# A nanobody on the helical face of KhpA

The surface covered by this nanobody is a helical face of KhpA, an RNA-binding protein from an Acidobacteriota bacterium. It is largely hydrophobic, with threonines and arginines around the margin. Nothing here is measured: both the structures and the effects on binding are computed predictions.

Target: MSRSRDVVEVIAQTLADRADNVTVAERDGGDVTHIELSTAGHDLGRMIGRQGRTAAAIRTLAELAESDERRVSVDIVDTP

Starting nanobody: EVQLVESGGGLVQAGGSLRLSCVASGIIDDDDVLAWYRQPPGNERDWVATIFLLVAVYADSVKGRFTVSRDNAKNTLYLQMNSLEPEDTATYYCWDEDDDIWGQGTLVTVSS

A model of the two together, with the target as the first chain:
Amino acid sequence: MSRSRDVVEVIAQTLADRADNVTVAERDGGDVTHIELSTAGHDLGRMIGRQGRTAAAIRTLAELAESDERRVSVDIVDTP
Amino acid sequence: EVQLVESGGGLVQAGGSLRLSCVASGIIDDDDVLAWYRQPPGNERDWVATIFLLVAVYADSVKGRFTVSRDNAKNTLYLQMNSLEPEDTATYYCWDEDDDIWGQGTLVTVSS
Repeated sequence: MSRSRDVVEVIAQTLADRADNVTVAERDGGDVTHIELSTAGHDLGRMIGRQGRTAAAIRTLAELAESDERRVSVDIVDTP
Repeated sequence: EVQLVESGGGLVQAGGSLRLSCVASGIIDDDDVLAWYRQPPGNERDWVATIFLLVAVYADSVKGRFTVSRDNAKNTLYLQMNSLEPEDTATYYCWDEDDDIWGQGTLVTVSS
């Protein structure tokens, strides 16, 4: 698992009502690491934040954590 | 107006430690993305570390030696620097990403 995925997971678990409410999956897209943060619908607003600032911070830290300097894409969705 | 003021720099021998402080004139909280950068003499400003909530990420050159933390009650960001090396010599700046505001810098000189 990449460090970027781990960073996203820790942030999301910190924001969620319960750590069990979040799932973070990773997919290698060649020159881009794709990360999908799935969370309970009632926590989604916490992951996005006012004006999307929290989502932007999550993406910033994920990119900074990427050790091979590949681009990182983070999608934040609710769990169906 | 929001201002950031760094302090704690100085002269230290290799292997030593320093703790830098960055005091904000406004309120900082867990939602702020805060960072440390450094500018070695004659060089460009390099990223050192960034903190958001309880999570910090570090440049490879400082991992294991530097720790960033914050004390929101004091509106202060800290950088604990251990096992200092001469290549850590630089002016250290704190940065508030949300406001795009930099401090004035504090000089750290590490002698061998």

Numbering runs sequentially along each chain, without an antibody scheme. Replacements are always in the binder, and each trial is built on and compared with the incumbent, the best design so far.

## CDR2 against the helices

Trial 1 changes threonine 50 to valine and phenylalanine 52 to serine. My read is a large predicted loss of affinity. In the incumbent, Thr50 rests on the target's Leu64, while Phe52 spans its Ile11, Thr54, Ala57 and Leu61. The variant has no reliable placement. Serine probably leaves the ring's space empty, though the valine may contribute.

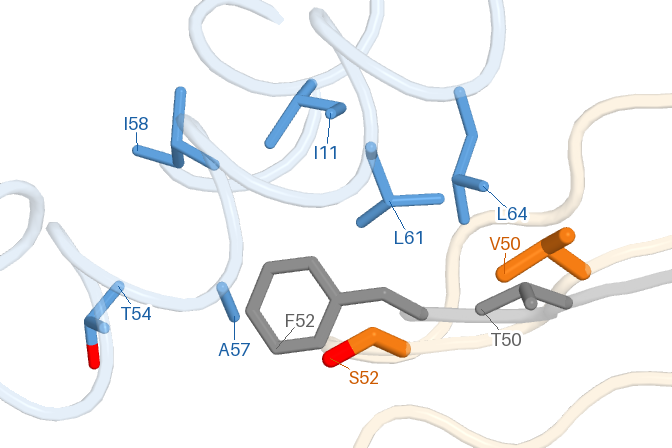
Threonine 50 to valine and phenylalanine 52 to serine near target Ile11, Ala57, Leu61 and Leu64, with old side chains gray, new ones orange and target residues blue. These views use one predicted model apiece and draw its polar contacts as dashes; some don't hold up in repeat predictions, and the text doesn't count them.

In trial 2, swap valine 55 to methionine and alanine 56 to glutamine, and the binder is predicted to end up much weaker. Val55 sits against the target's Val10, Ile11 and Leu61, whereas Ala56 has no lasting contact. No dependable complex emerges, perhaps because methionine is too long for the valine's niche.

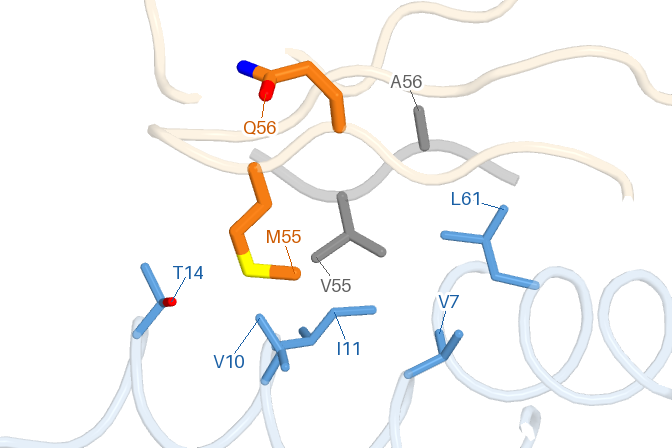
Valine 55 to methionine and alanine 56 to glutamine near target Val10, Ile11 and Leu61.

Trial 3, valine 33 to alanine with phenylalanine 52 to glutamate, yields a binder expected to grip far less firmly. Val33, in CDR1, joins Phe52 in covering the target's Ala57. Shrinking one and charging the other plausibly trades hydrophobic contact for a costly buried carboxylate, and the binding position becomes uncertain.

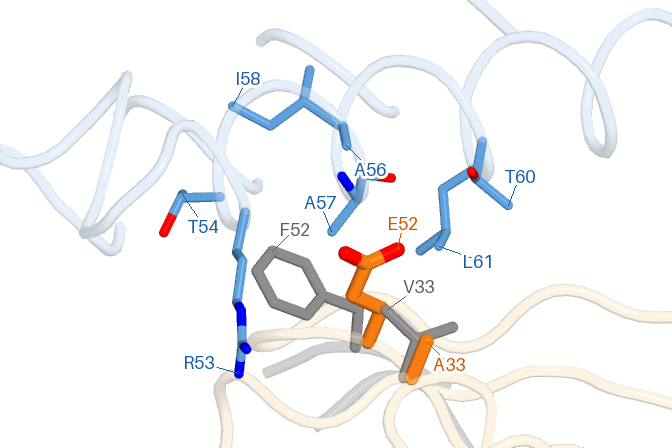
Valine 33 to alanine and phenylalanine 52 to glutamate, overlaid on the earlier pose near target Ala57 and Leu61.

Compared with the incumbent, trial 4's binder, carrying phenylalanine 52 to leucine and alanine 56 to proline, shows a large computed loss of affinity. Again its placement is unresolved. Leucine is hydrophobic but lacks the ring's broad face, and proline may distort the loop even without touching the target.

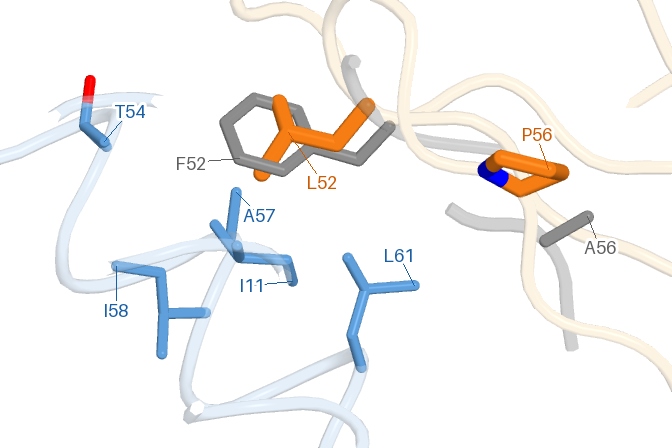
Phenylalanine 52 to leucine and alanine 56 to proline near target Ile11, Ala57 and Leu61.

## The hydrophobic patch and its polar rim

Trial 5 changes phenylalanine 52 to tyrosine and glutamate 97 to glutamine. I read this as a predicted gain in affinity. Tyrosine keeps a ring against the target's Ile11, Ala57 and Leu61, though it loses Thr54. In CDR3, Glu97 only grazes the target's Thr60, but Gln97 lies against it and forms a hydrogen bond, as suits an amide that can both donate and accept. Either replacement could be responsible, and both carry forward.

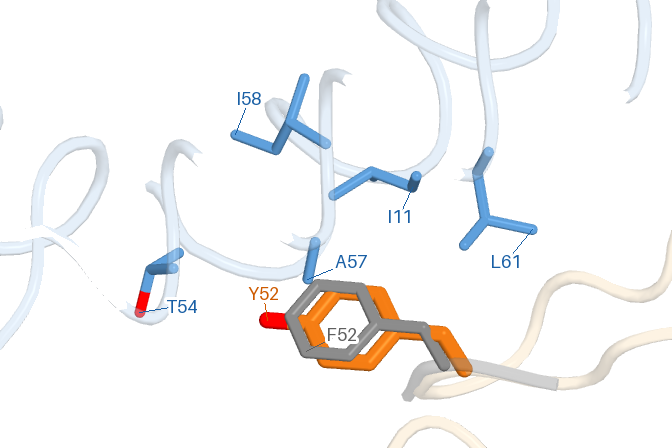
Phenylalanine 52 to tyrosine near target Ile11, Thr54, Ala57 and Leu61.

Swap aspartate 31 to tyrosine and glutamine 97 to threonine in trial 6, and the modelled binder holds about as well as the incumbent. Asp31 has a salt bridge and a backbone hydrogen bond to the target's Arg53, while Tyr31 merely brushes Arg53 and Leu15. Thr97 loses the link to Thr60. The contacts do not explain the tie, but these polar links appear dispensable here. The incumbent stays.

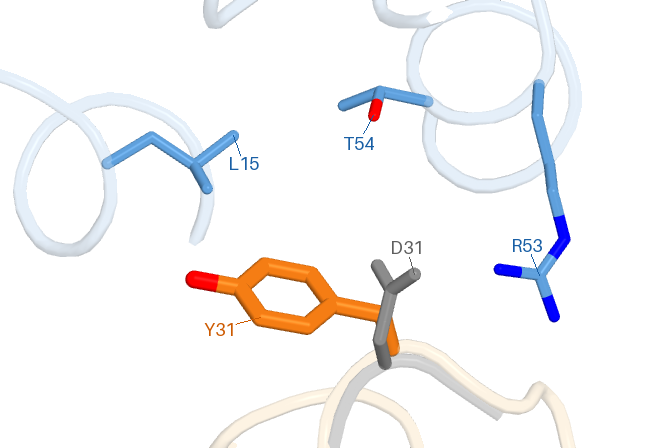
Aspartate 31 to tyrosine near target Leu15 and Arg53.

Trial 7, tyrosine 52 to aspartate with valine 55 to arginine, yields a far looser predicted grip. The incumbent's Val55 now meets the target's Val7, Val10 and Ile11, and Tyr52 also covers Ile11. Charges on this greasy surface would probably shed water with little in return, and no trustworthy arrangement is found.

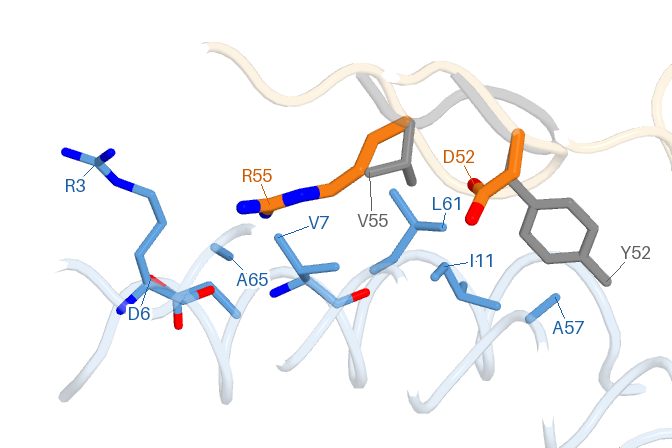
Tyrosine 52 to aspartate and valine 55 to arginine, overlaid on the earlier pose near target Val7, Ile11 and Leu61.

Relative to the incumbent, trial 8's tyrosine 52 to arginine and valine 55 to asparagine bring a large expected loss of affinity. The binder again has no clear seat. A positive charge at 52 and a neutral amide at 55 do not rescue it, suggesting that this patch needs nonpolar cover.

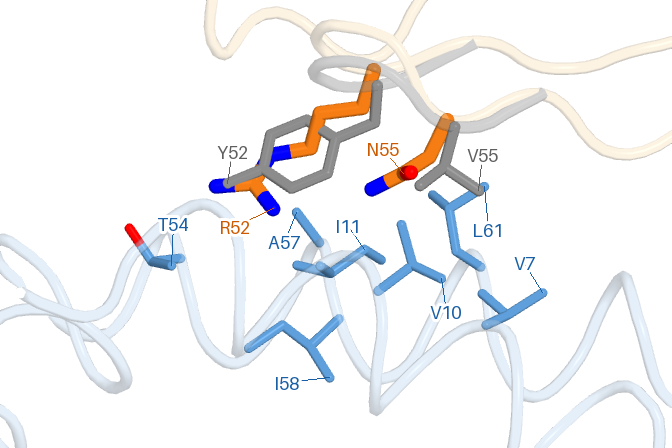
Tyrosine 52 to arginine and valine 55 to asparagine, overlaid on the earlier pose near target Val10, Ile11 and Leu61.

## Along CDR2 and beside the target's Arg53

Trial 9 changes leucine 54 to isoleucine and aspartate 99 to asparagine. My reading is a computed gain in affinity. Leu54 only skims the target's Thr14, whereas Ile54, branching nearer the backbone, settles against Val10. Position 99 has no persistent contact either way. The new packing is a plausible cause, although removing a charge could also matter. Both replacements enter the incumbent.

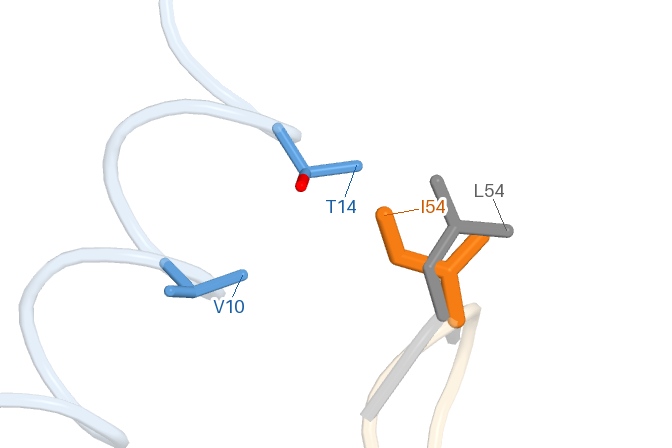
Leucine 54 to isoleucine near target Val10 and Thr14.

In trial 10, swap tyrosine 52 to leucine and aspartate 98 to glutamate, and the binder comes out much weaker in the prediction. Leu52 touches the same residues as the ring, perhaps less fully. Glu98 keeps the salt bridge to the target's Arg53 and adds packing against it. However, the binder's Asp31 and Asp32 lose their links to that arginine, with Asp31 hydrogen bonding to target Thr54 instead. The missing ring or the rearranged rim could be to blame.

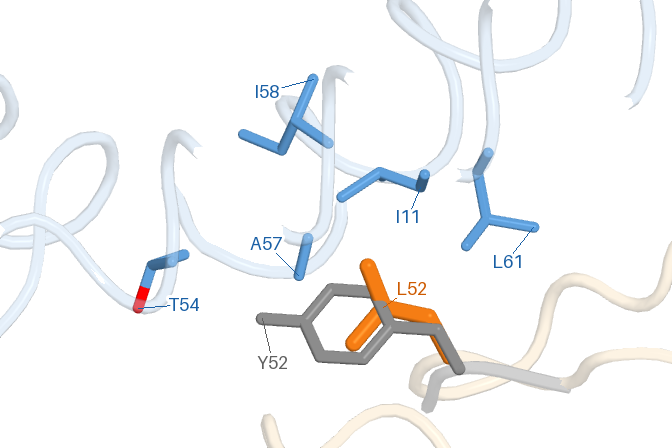
Tyrosine 52 to leucine near target Ile11, Ala57 and Leu61.

Trial 11, aspartate 31 to glutamine with leucine 53 to phenylalanine, yields a binder predicted to hold far less firmly. Gln31 keeps the backbone hydrogen bond to the target's Arg53 but loses the salt bridge. Phe53, like Leu53, contacts the target's Leu15. Since trial 6 tolerates losing that bridge, a poor fit of the bulkier phenylalanine is the likelier cause.

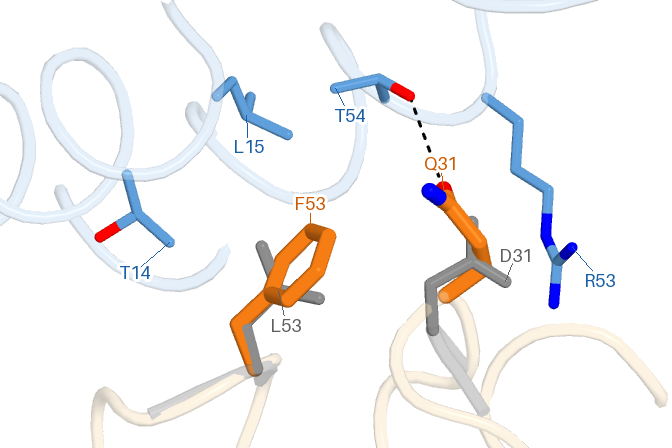
Aspartate 31 to glutamine and leucine 53 to phenylalanine near target Leu15 and Arg53.

Against the incumbent, trial 12's binder, with valine 57 to leucine and aspartate 100 to glycine, shows a modelled gain in affinity. Leu57 meets the target's Leu61, Leu64 and Ala65, just as valine does, and its extra carbon may fill the space better. Meanwhile, Val55 loses touch with target Val7 and Ile11. Position 100 has no regular partner before or after, so the contacts leave the cause open. Both replacements are kept.

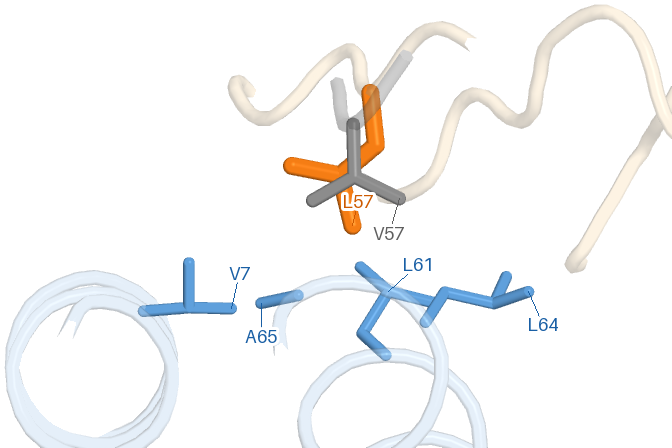
Valine 57 to leucine near target Leu61, Leu64 and Ala65.

Trial 13 changes tyrosine 52 to methionine and glutamine 97 to serine. My read here is a large drop in predicted affinity. Met52 still reaches the target's Ile11, Ala57 and Leu61, while Ser97 loses Thr60. Trial 6 tolerates losing Thr60, so suspicion falls on position 52, where a flexible chain may be a poor substitute for a rigid ring.

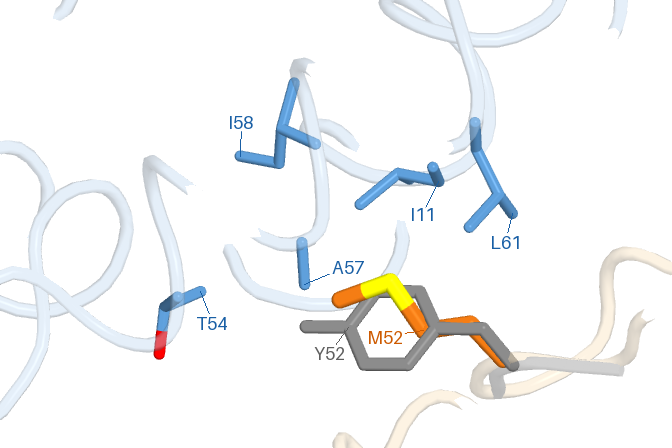
Tyrosine 52 to methionine near target Ile11, Ala57 and Leu61.

## CDR1 and neighboring CDR2 positions

Swap aspartate 31 to glycine and aspartate 32 to asparagine in trial 14, and expected binding stays about level. In this incumbent neither aspartate engages the target consistently, and nor do their replacements. The binder's Asp98 loses its salt bridge to the target's Arg53 without evident cost, perhaps because water competes for such charges. The incumbent is retained.

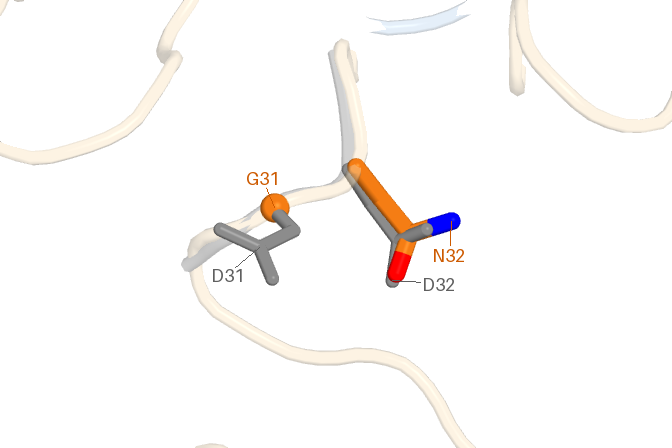
Aspartate 31 to glycine and aspartate 32 to asparagine, with no target residue close enough to draw.

Trial 15, valine 33 to threonine with leucine 53 to arginine, yields a weaker computed grip. Val33 lies against the target's Ala57 and Leu61, which the more polar threonine hardly reaches. Arginine at binder position 53 keeps leucine's contact with target Leu15 but loses Thr14. New contacts from Asp31 to target Thr54 and from Val55 to target Ile11 apparently cannot make up for the lost packing.

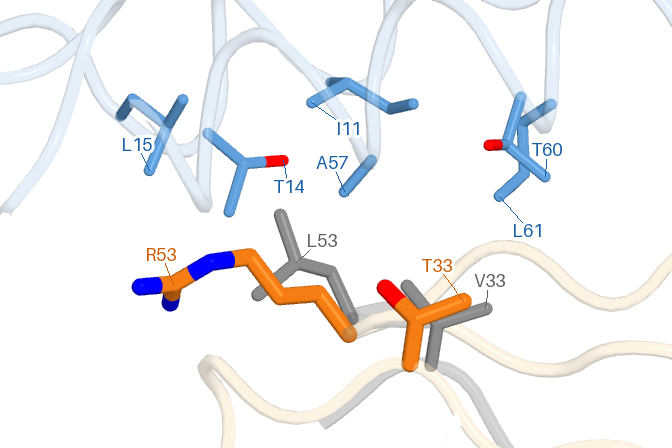
Valine 33 to threonine and leucine 53 to arginine near target Thr14, Leu15, Ala57 and Leu61.

Compared with the incumbent, trial 16's binder, carrying aspartate 32 to asparagine and alanine 56 to threonine, shows essentially no change in predicted affinity, and is not adopted. Neither position has a stable target contact before or after. Tolerating threonine at 56 also hints that methionine 55 is the problem in trial 2, although glutamine could behave differently.

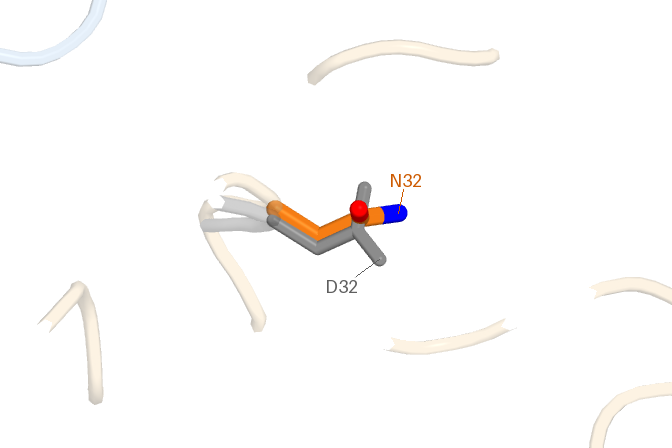
Aspartate 32 to asparagine, with no target residue close enough to draw.

## What this surface wants

The best design comes from trial 12. It carries Tyr52, Ile54, Leu57, Gln97, Asn99 and Gly100, has a confidently modelled interface, and is predicted to bind far better than the start.

Final nanobody: EVQLVESGGGLVQAGGSLRLSCVASGIIDDDDVLAWYRQPPGNERDWVATIYLIVALYADSVKGRFTVSRDNAKNTLYLQMNSLEPEDTATYYCWDQDNGIWGQGTLVTVSS

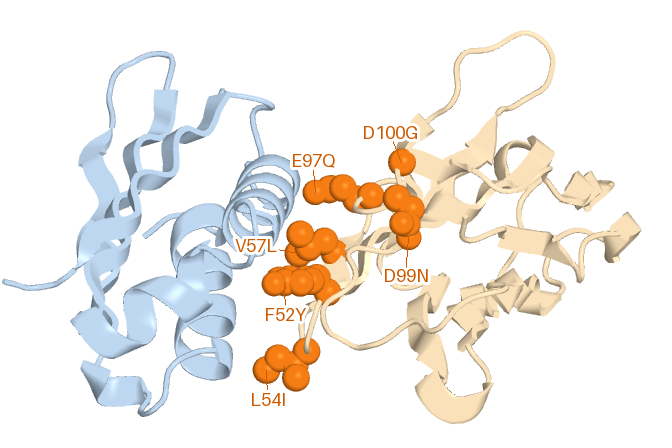
The final complex, with the target pale blue, the binder pale orange and side chains that differ from the start as orange spheres.

The predictions favor a hydrophobic CDR2 with an aromatic ring at 52, covering the target's Ile11, Ala57 and Leu61. Around it they favor branched aliphatic side chains: Val33 on Ala57 and Leu61, Leu53 on Thr14 and Leu15, Ile54 and Val55 on Val10, and Leu57 on Leu61, Leu64 and Ala65. The binder's Trp47 and Thr50 also cover Leu64.

At the rim, the binder's Gln97 hydrogen bonds to target Thr60 and its Asp98 pairs with target Arg53, though neither link seems essential. Binder positions 31, 32 and 56 accept some variation. The binder's Lys63 remains near the like-charged target Arg3, an untested possible repulsion.

Because every trial pairs replacements, individual effects remain inferences. On that basis, the predictions argue against losing the ring at 52, placing charged or more polar side chains at 33, 53 or 55, and adding bulk at 53 or 55.